# What a Bacterial Sigma Factor Asks of a Nanobody

The target is an RNA polymerase sigma subunit from Bacteria, and the binder is a nanobody. Both chains are numbered sequentially from the first residue shown.

Target sequence: MRAEEDRQLIEQARQGEVEAFMMLAKEYEHQIFELTYHLTANREDAADLTQETFLHAFRAIKGFRGNSSFRTWLHRIAVNLSLNFLKKRRSQNSHFEDVDRLEEEGREKELETVRKMPSPEDSSLSQEFRTNLEKVIEELPPAYRATFSLVVLEEMSHQEAARIMGCSEKTVSWRMHEIRKRLKKKLQPFLA

Starting nanobody: EVQLVESGGGLVQAGGSLRLSCAASGSNFDVRGMRWYRQAPGKQRELVASINWIDIPNYVDSVKGRFTISRDNAENTLYLQMNSLKPEDTAVYYCWDKPGLRTPATYWGQGTQVTVSS

The two are predicted to dock like this:
């Protein structure tokens, strides 16, 4: 039912119906915000990137041909914008990085609306384990964080994630291997 | 959507070893939690071992130190290495695939028989 409803809205939006696009945007806004938040670790940057994602998608939707799902197409826009943003932030942060990050960390402590990181195992895991999982993910390079978000949080195949990331499936598989290795090393002490 | 095929069972003497395999089909194998269960005649199916997507294992006490769960994400295969086998380990062994956050329910395989003679 949702997929059929989306198909109708997508076609209407491709024809220029703004209300149809706005309904699609509302449907996907939370997912895109979660993705951008996991990539940036900053609520204000995530909100800005989410808005920019939908603005970009609005400008581009008449060119959407359905070669991929709308979800995949939208995630590609979000990942590209986010990684470009992070590249700029890293290049500019040589002079300002600690001030802005500290302020955003304080705000993020107060804002718990972001989707929780998945537990690698059911119910037996401590809160301490989950906190350390989030910390390890935040320390990953941006491309590795994006790969994690697509494969683990969005449950995309390696093929689909590779398409979004603009890399080979082998690269996705390699990144997942490295992510698992790092998580296992860092998180093993917290398992009973 | 996911299909699971167990193999590697057989008849073995007490103290012996067997390695079970579970070939899984479908996407996202590498981000799924997986488990081995067993069922002895006339008994309920019971958990034996589990492994999460970052390859951290967990075992029931009766097999701890004797059994090792592992997997090969390149081959989409789950393993159970069973050492120091006892007659009490005699059962049909099943692999099980934990549902993901966005994925439908999982399947059980048909199982593989393990028989440990004294």
């Amino acid at each position: 039912m949702r997929a059929e409803e989306d198909r109708q809205l997508i076609e209407q939006a491709r024809q220029g119906e703004v209300e149809a696009f706005m309904m699609l945007a509302k449907e996907y806004e939370h997912q895109i915000f979660e993705l951008t938040y996991h990539l940036t670790a900053n609520r204000e940057d995530a909100a800005d990137l989410t808005q920019e994602t939908f603005l970009h998608a609005f400008r581009a939707i008449k060119g959407f041909r359905g070669n991929s799902s709308f979800r995949t197409w939208l995630h590609r826009i979000a990942v590209n914008l986010s990684l470009n943003f992070l590249k700029k932030r890293r290049s500019q942060n040589s002079h300002f990085e600690d001030v802005d990050r500290l302020e955003e960390e304080g705000r993020e402590k107060e804002l718990e609306t972001v989707r929780k990181m998945p537990s690698p195992e059911d119910s037996s895991l401590s809160q301490e384990f989950r906190t350390n999982l989030e910390k390890v993910i935040e320390e990953l390079p941006p491309a590795y964080r994006a790969t994690f978000s697509l494969v683990v949080l969005e449950e995309m195949s390696h093929q689909e994630a590779a398409r979004i990331m603009g890399c080979s499936e082998k690269t996705v598989s390699w990144r997942m291997h490295e992510i698992r290795k790092r998580l296992k090393k860092k998180l093993q002490p917290f398992l009973a | 959507e996911v299909q699971l095929v167990e193999s590697g069972g057989g008849l073995v003497q007490a103290g012996g070893s067997l390695r079970l395999s579970c070939a899984a089909s479908g996407s996202n194998f590498d981000v799924r939690g997986m488990r081995w269960y067993r069922q002895a005649p006339g008994k309920q199916r019971e958990l034996v071992a589990s492994i999460n997507w970052i390859d951290i294992p967990n075992y029931v006490d009766s097999v701890k130190g004797r059994f090792t769960i592992s997997r090969d994400n390149a081959e989409n295969t789950l393993y159970l290495q069973m050492n120091s086998l006892k007659p009490e380990d005699t059962a049909v062994y099943y692999c099980w695939d934990k549902p993901g956050l966005r994925t439908p329910a999982t399947y059980w395989g048909q199982g593989t028989q393990v028989t440990v003679s004294s």

Every structure and every outcome described here was computed by a model; none was measured in a laboratory.

## Across the three loops

The first step was p.Asn28Lys, in the nanobody's CDR1. The starting design, which served as the template, had no reliably modelled placement on the target, so what Asn28 touched was unknown. The change was predicted to be deleterious, and the template stayed as it was. Lysine adds length and a positive charge, but with no dependable placement afterwards either, the contacts cannot explain the result.

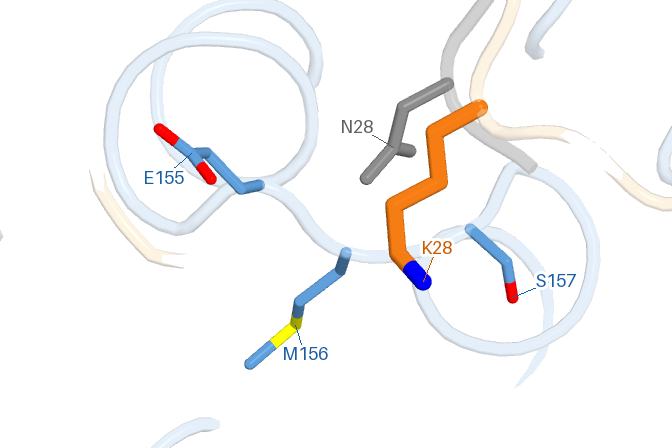
Close-up of p.Asn28Lys, with the old side chain in gray, the new one in orange, and the target's Glu155, Met156 and Ser157 in blue. Throughout, dashed lines are the polar contacts of just the one model drawn; the text follows the consensus of the predictions, so the two can differ.

Next came p.Arg102Phe in CDR3, which swapped a long, positively charged side chain for a flat, greasy one. The old contacts were again unknown. The variant underperformed the template in silico and was dropped. Its placement was no clearer, so the loss of charge is only a possible reason.

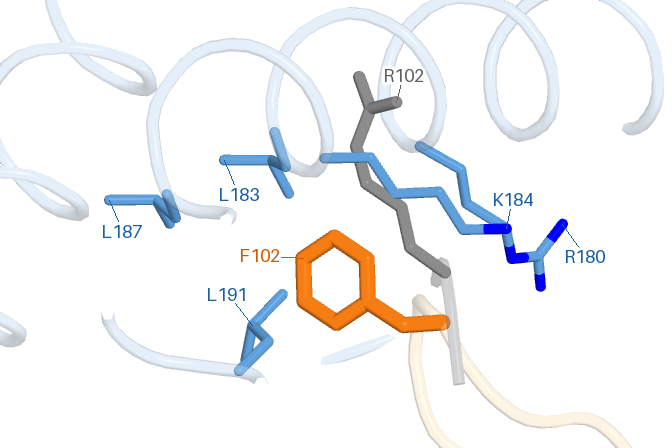
Close-up of p.Arg102Phe, with the old binder laid onto the new pose and the target's Arg180, Leu183, Lys184, Leu187 and Leu191 drawn.

The third step returned to CDR1 with p.Asp30Ser, removing a negative charge but keeping a small polar side chain. Asp30 had no dependable contacts to compare. Predicted binding was reduced, and Asp30 was kept. The model again gave no trustworthy contacts, though a need for the negative charge would fit the result.

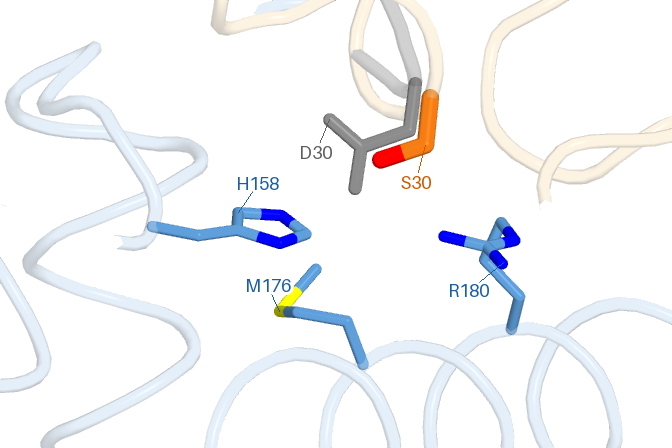
Close-up of p.Asp30Ser, with the target's His158, Met176 and Arg180 drawn.

Two loops changed together in the next step, p.Ile56Met + p.Thr103Ala, the first in CDR2 and the second in CDR3. Neither old residue had a known partner. The pair was predicted to be neutral, and the template was not replaced. Isoleucine and methionine are both greasy and similar in bulk, which may be why that swap was tolerated, but the pair was never separated.

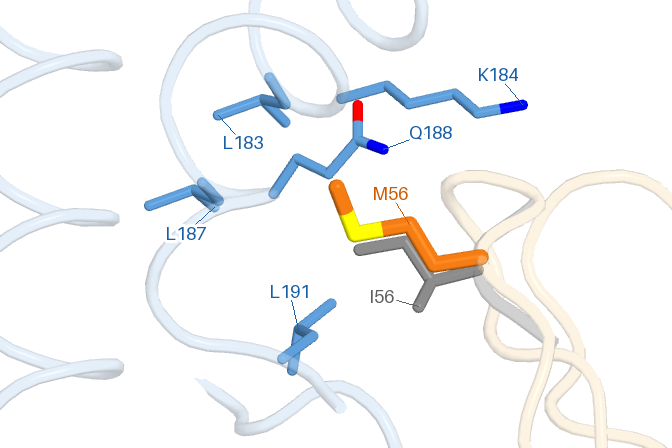
Close-up of p.Ile56Met, with the target's Leu183, Lys184, Leu187, Gln188 and Leu191 drawn.

In CDR3, p.Lys98Tyr replaced a flexible, positively charged side chain with an aromatic one. The contacts of Lys98 were unknown. This version was predicted to bind more weakly than the template, which was retained. Without a reliable placement, no contact accounts for the drop.

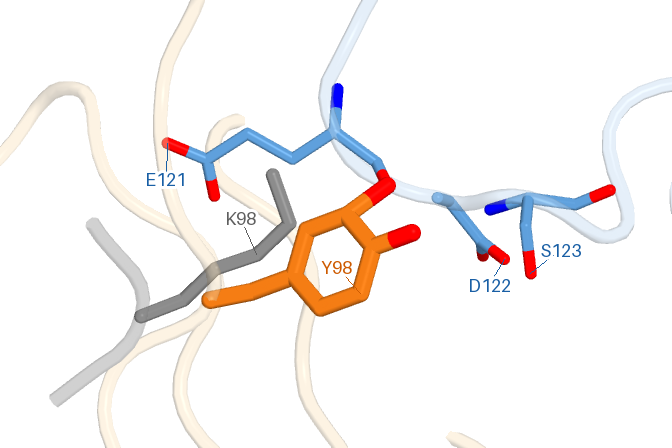
Close-up of p.Lys98Tyr, with the target's Glu121, Asp122 and Ser123 drawn.

Then p.Phe29Ser, in CDR1, exchanged a large greasy ring for a small polar side chain. Phe29 had no dependable contacts. The variant was predicted to bind more tightly and became the new template. Its placement was now clear enough to read, with Ser29 grazing the target's Glu155. A small polar residue probably sits more comfortably beside that charged side chain than a bulky ring would.

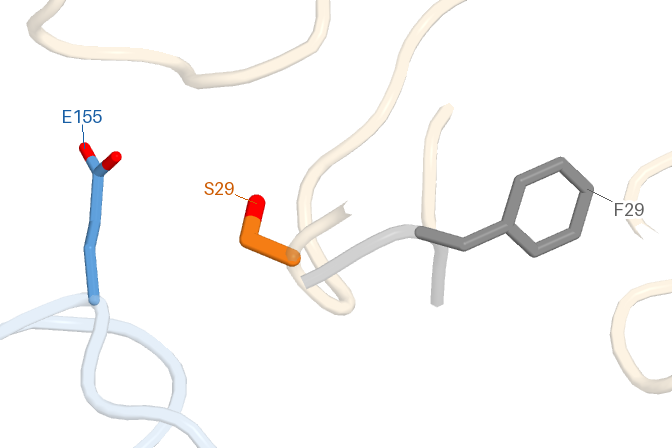
Close-up of p.Phe29Ser, with the target's Glu155 drawn.

## CDR2 and the target's helices

The following step paired p.Ser29Phe + p.Asp55Gly, restoring the original residue in CDR1 and stripping a side chain from CDR2. In the template, Ser29 grazed Glu155, while the backbone of Asp55 hydrogen-bonded to the target's Lys184. The double variant underperformed in silico and was set aside. The reliable placement disappeared, and with it both contacts. The return of Phe29 fits the preceding result, but glycine's share of the loss cannot be separated.

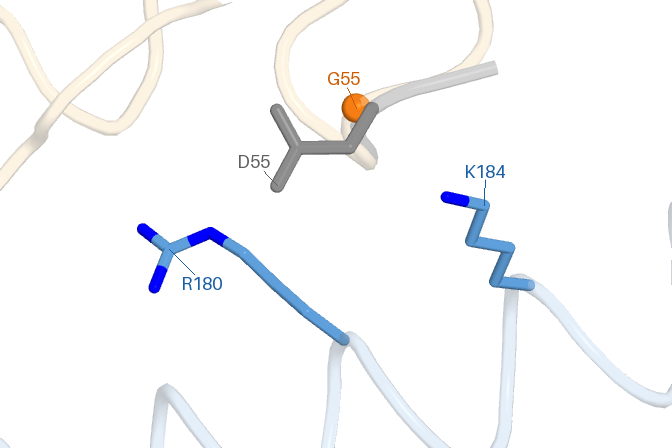
Close-up of p.Asp55Gly, with the target's Arg180 and Lys184 drawn.

Another pair followed: p.Asn58Met in CDR2 + p.Arg102Val in CDR3. Asn58 only skimmed the target's Ala192. Arg102 lay against Arg115 and Glu155, with its backbone hydrogen-bonded to Glu155; its positive charge was close to the like charge of Arg115. The pair was predicted to be deleterious, so the template stood. No dependable contacts remained. Losing the positive charge beside Glu155 may have hurt, though Asn58 changed too.

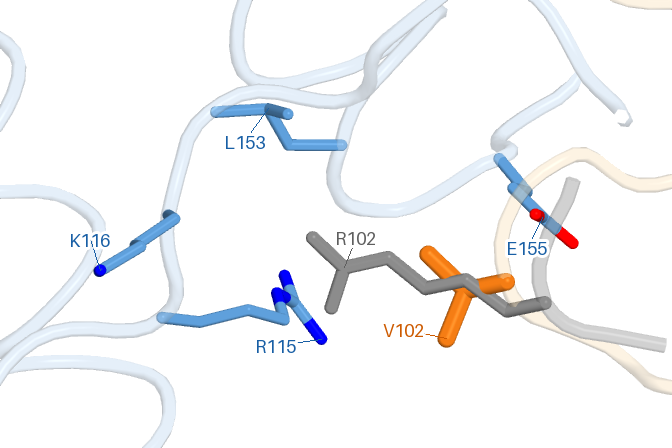
Close-up of p.Arg102Val, with the target's Arg115, Lys116, Leu153 and Glu155 drawn.

At p.Asn52Asp, also in CDR2, a neutral polar side chain became a negatively charged one of nearly the same size. Asn52 rested against the target's Pro120. Predicted binding was unchanged, and Asn52 was kept. Asp52 made only light contact with Pro120 and Leu191. Neither of those residues carries a charge, which may be why the new one made little difference.

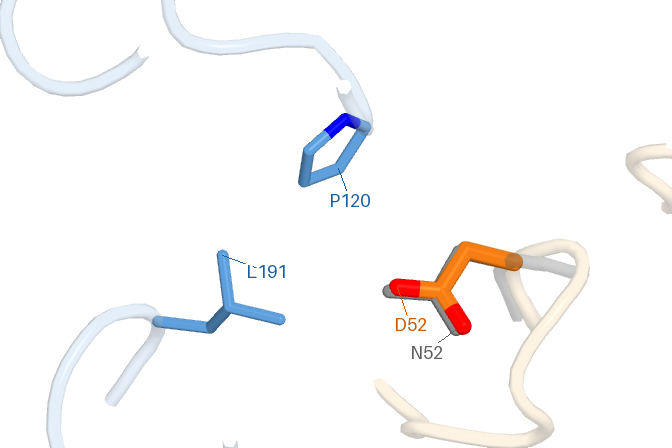
Close-up of p.Asn52Asp, with the target's Pro120 and Leu191 drawn.

One position along, p.Trp53Tyr traded one aromatic side chain for a smaller one. Trp53 was nestled against the target's Phe148, Val152 and Leu183, and its backbone hydrogen-bonded to Arg180. The variant was predicted to bind more weakly, and the tryptophan stayed. The modelled placement was no longer reliable. Tyrosine is smaller and more polar, so it probably covers this greasy surface less well.

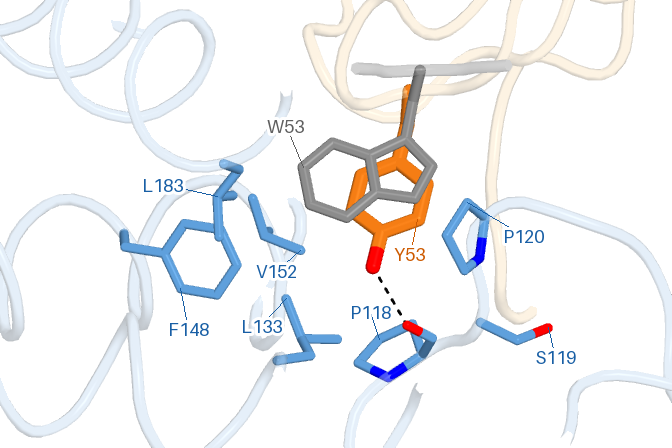
Close-up of p.Trp53Tyr, with the target's Pro118, Ser119, Pro120, Leu133, Phe148, Val152 and Leu183 drawn.

The next step combined p.Gly33Asp in CDR1 + p.Asn58Lys in CDR2, adding one negative and one positive charge. Gly33 had no lasting contact with the target, and Asn58 made only a faint one with Ala192. Together the changes outperformed the template in silico, and both were carried forward. Yet neither Asp33 nor Lys58 formed a steady contact, so the contacts do not explain the improvement, and the credit cannot be divided.

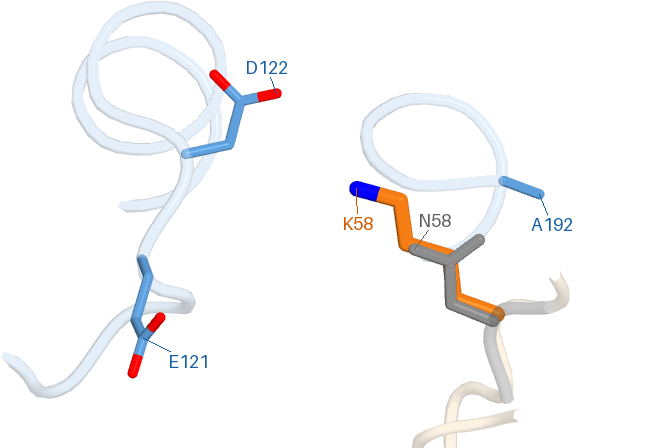
Close-up of p.Asn58Lys, with the target's Glu121, Asp122 and Ala192 drawn.

Back among the helices, p.Ile54Pro put a rigid ring where a flexible greasy side chain had been. Ile54 was lodged against the target's Phe129, Leu183 and Leu187. The change was predicted to be strongly deleterious, by a wide margin, and was rejected. Pro54 reached Arg180 and Leu183 but not Phe129 or Leu187. Elsewhere, Asp30 and Trp53 lost their backbone hydrogen bonds to Arg180, and Ile56 lost its packing on Lys184. Proline's smaller, stiffer shape probably suits this greasy site poorly.

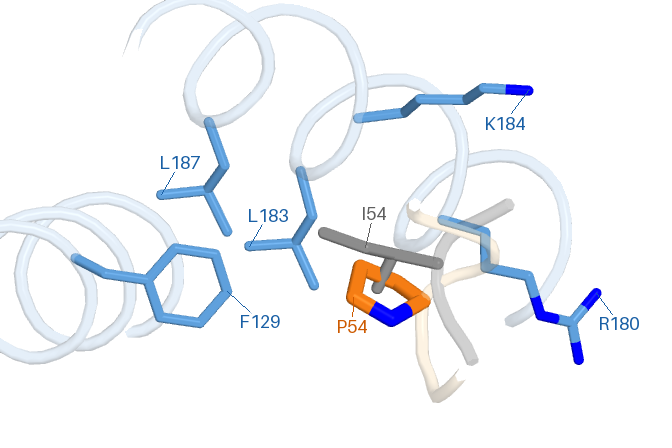
Close-up of p.Ile54Pro, with the target's Phe129, Arg180, Leu183, Lys184 and Leu187 drawn.

## CDR1 and CDR2 side by side

In CDR1, p.Ser29Arg replaced a short side chain with a long, positively charged one. Ser29 still only grazed Glu155. The variant was predicted to be neutral, and Ser29 remained. The side chain of Arg29 hydrogen-bonded to the backbone of Glu155, but the salt bridge between the nanobody's Arg102 and the target's Glu154 was lost. One contact may have offset the other.

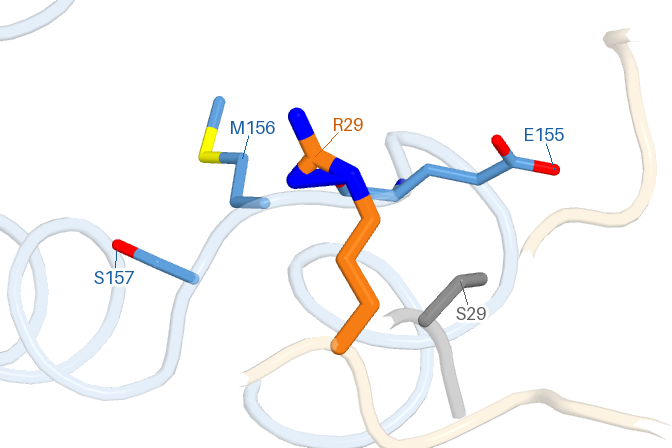
Close-up of p.Ser29Arg, with the target's Glu155, Met156 and Ser157 drawn.

In CDR2, p.Asp55Glu lengthened an acidic side chain without altering its charge. The backbone of Asp55 hydrogen-bonded to Lys184. There was no meaningful shift in predicted binding, and Asp55 was retained. Glu55 kept that backbone bond and also lay against Arg180. The nanobody's Arg71 was no longer close to the like-charged Arg180, and Arg102 again lost its salt bridge with Glu154. Keeping the same charge probably made this a mild swap.

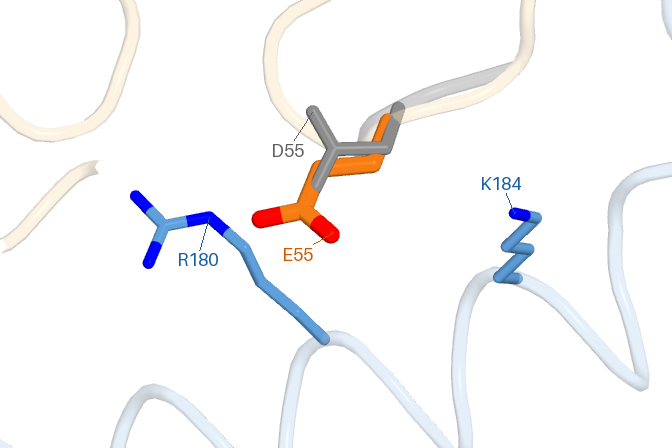
Close-up of p.Asp55Glu, with the target's Arg180 and Lys184 drawn.

The step p.Val31Ile, in CDR1, enlarged a greasy side chain slightly. Val31 leaned on the target's Val152. In silico the variant matched the template, which was left alone. Ile31 kept the same contact, while the Arg102 salt bridge with Glu154 disappeared once more. The two side chains are so alike that a similar result is unsurprising.

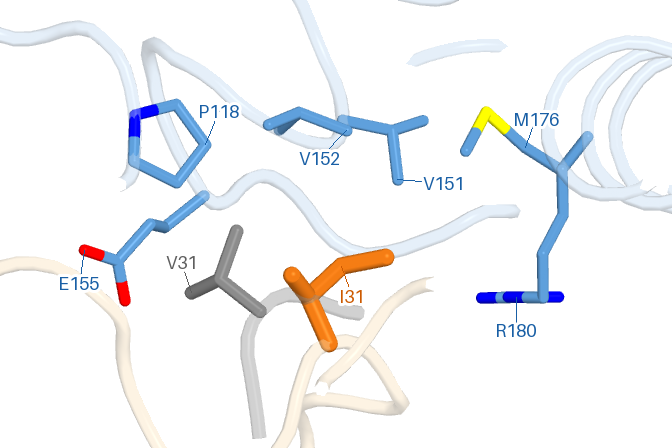
Close-up of p.Val31Ile, with the target's Pro118, Val151, Val152, Glu155, Met176 and Arg180 drawn.

## CDR3 and the target's loops

In CDR3, p.Pro99Leu exchanged a rigid residue for a more flexible one. Pro99 had no steady contact with the target. Predicted binding was improved, and Leu99 entered the template. It made no steady contact either, so any benefit was probably indirect, perhaps through greater freedom in the loop.

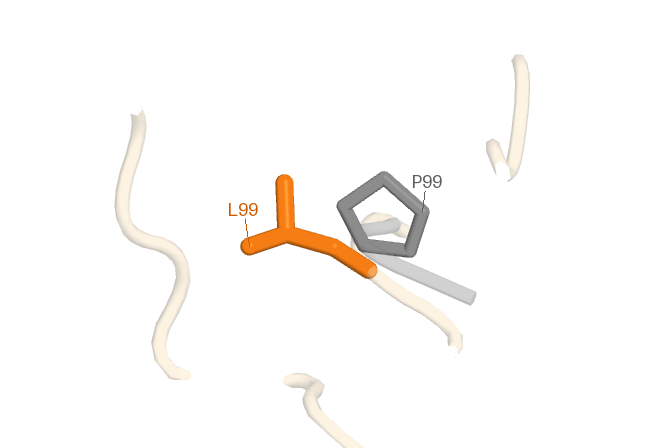
Close-up of p.Pro99Leu, where no target residue is close enough to be drawn.

The same position changed again in p.Lys98Arg + p.Leu99Pro, which kept a positive charge at 98 and restored proline at 99. Neither residue had a steady target contact in the template. The pair was predicted to bind more weakly and was discarded. Arg98 grazed the target's Glu121, and Val31 and Arg102 now packed against Glu155, but Leu101 lost its packing there. The restored proline is a plausible cause, though Arg98 cannot be ruled out.

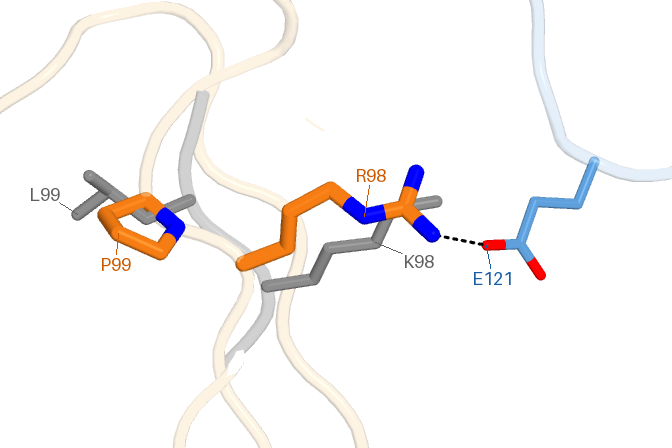
Close-up of p.Lys98Arg + p.Leu99Pro, with the target's Glu121 drawn.

Beside it, p.Gly100Tyr introduced a large aromatic side chain where there had been none. Gly100 made slight contact with Glu155. The variant underperformed the template in silico, so Gly100 stayed. Tyr100 did find partners, resting on Pro118 and hydrogen-bonding through its side chain to the backbone of Ser119, and Lys58 gained a side-chain hydrogen bond to the backbone of Ala192. Leu101, however, lost its packing on Pro118 and its backbone bond to Glu155. The bulky ring may have crowded out its neighbor.

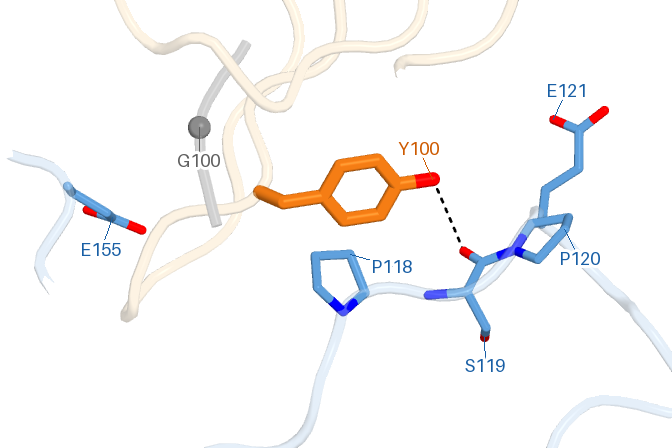
Close-up of p.Gly100Tyr, with the target's Pro118, Ser119, Pro120, Glu121 and Glu155 drawn.

The best design overall was therefore the template carrying p.Phe29Ser + p.Gly33Asp + p.Asn58Lys + p.Pro99Leu. It is predicted to bind far more tightly than the starting nanobody, through an interface modelled with moderate confidence.

Final nanobody: EVQLVESGGGLVQAGGSLRLSCAASGSNSDVRDMRWYRQAPGKQRELVASINWIDIPKYVDSVKGRFTISRDNAENTLYLQMNSLKPEDTAVYYCWDKLGLRTPATYWGQGTQVTVSS

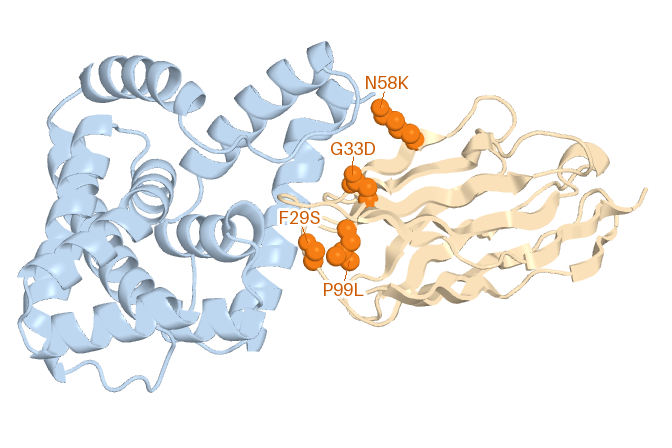
The whole final complex, with the target in pale blue, the binder in pale orange, and the side chains that differ from the start shown as orange spheres.

## What this target wants from a binder

The predictions favor a greasy CDR2 set against the target's helices. Position 53 calls for a large aromatic, with tryptophan preferred to tyrosine, against Pro118, Leu133, Phe148 and Leu183. Position 54 needs a greasy, non-proline side chain to meet Phe129, Leu183 and Leu187. Isoleucine at 56 also packs here, and methionine appears tolerable, though it was tried only alongside another change.

Charge matters around that patch. Asp30 forms a modelled salt bridge with Arg180 and a hydrogen bond with His158, and serine there was predicted to be worse. Arg35 pairs with Glu121, but was never varied. At 102, arginine is the safer choice: phenylalanine did worse alone, as did valine in a pair. Its salt bridge with Glu154 seems dispensable, since three variants without it held steady.

At 29, serine or arginine is favored over phenylalanine. In CDR3, the predictions favor leucine over proline at 99, with some doubt about the reverse swap, and a small residue at 100 that leaves Leu101 free to meet Pro118 and Glu155. They also advise against lysine at 28 and tyrosine at 98, for reasons the contacts do not reveal. Asp33 and Lys58 are worth keeping together, because their separate effects are unknown.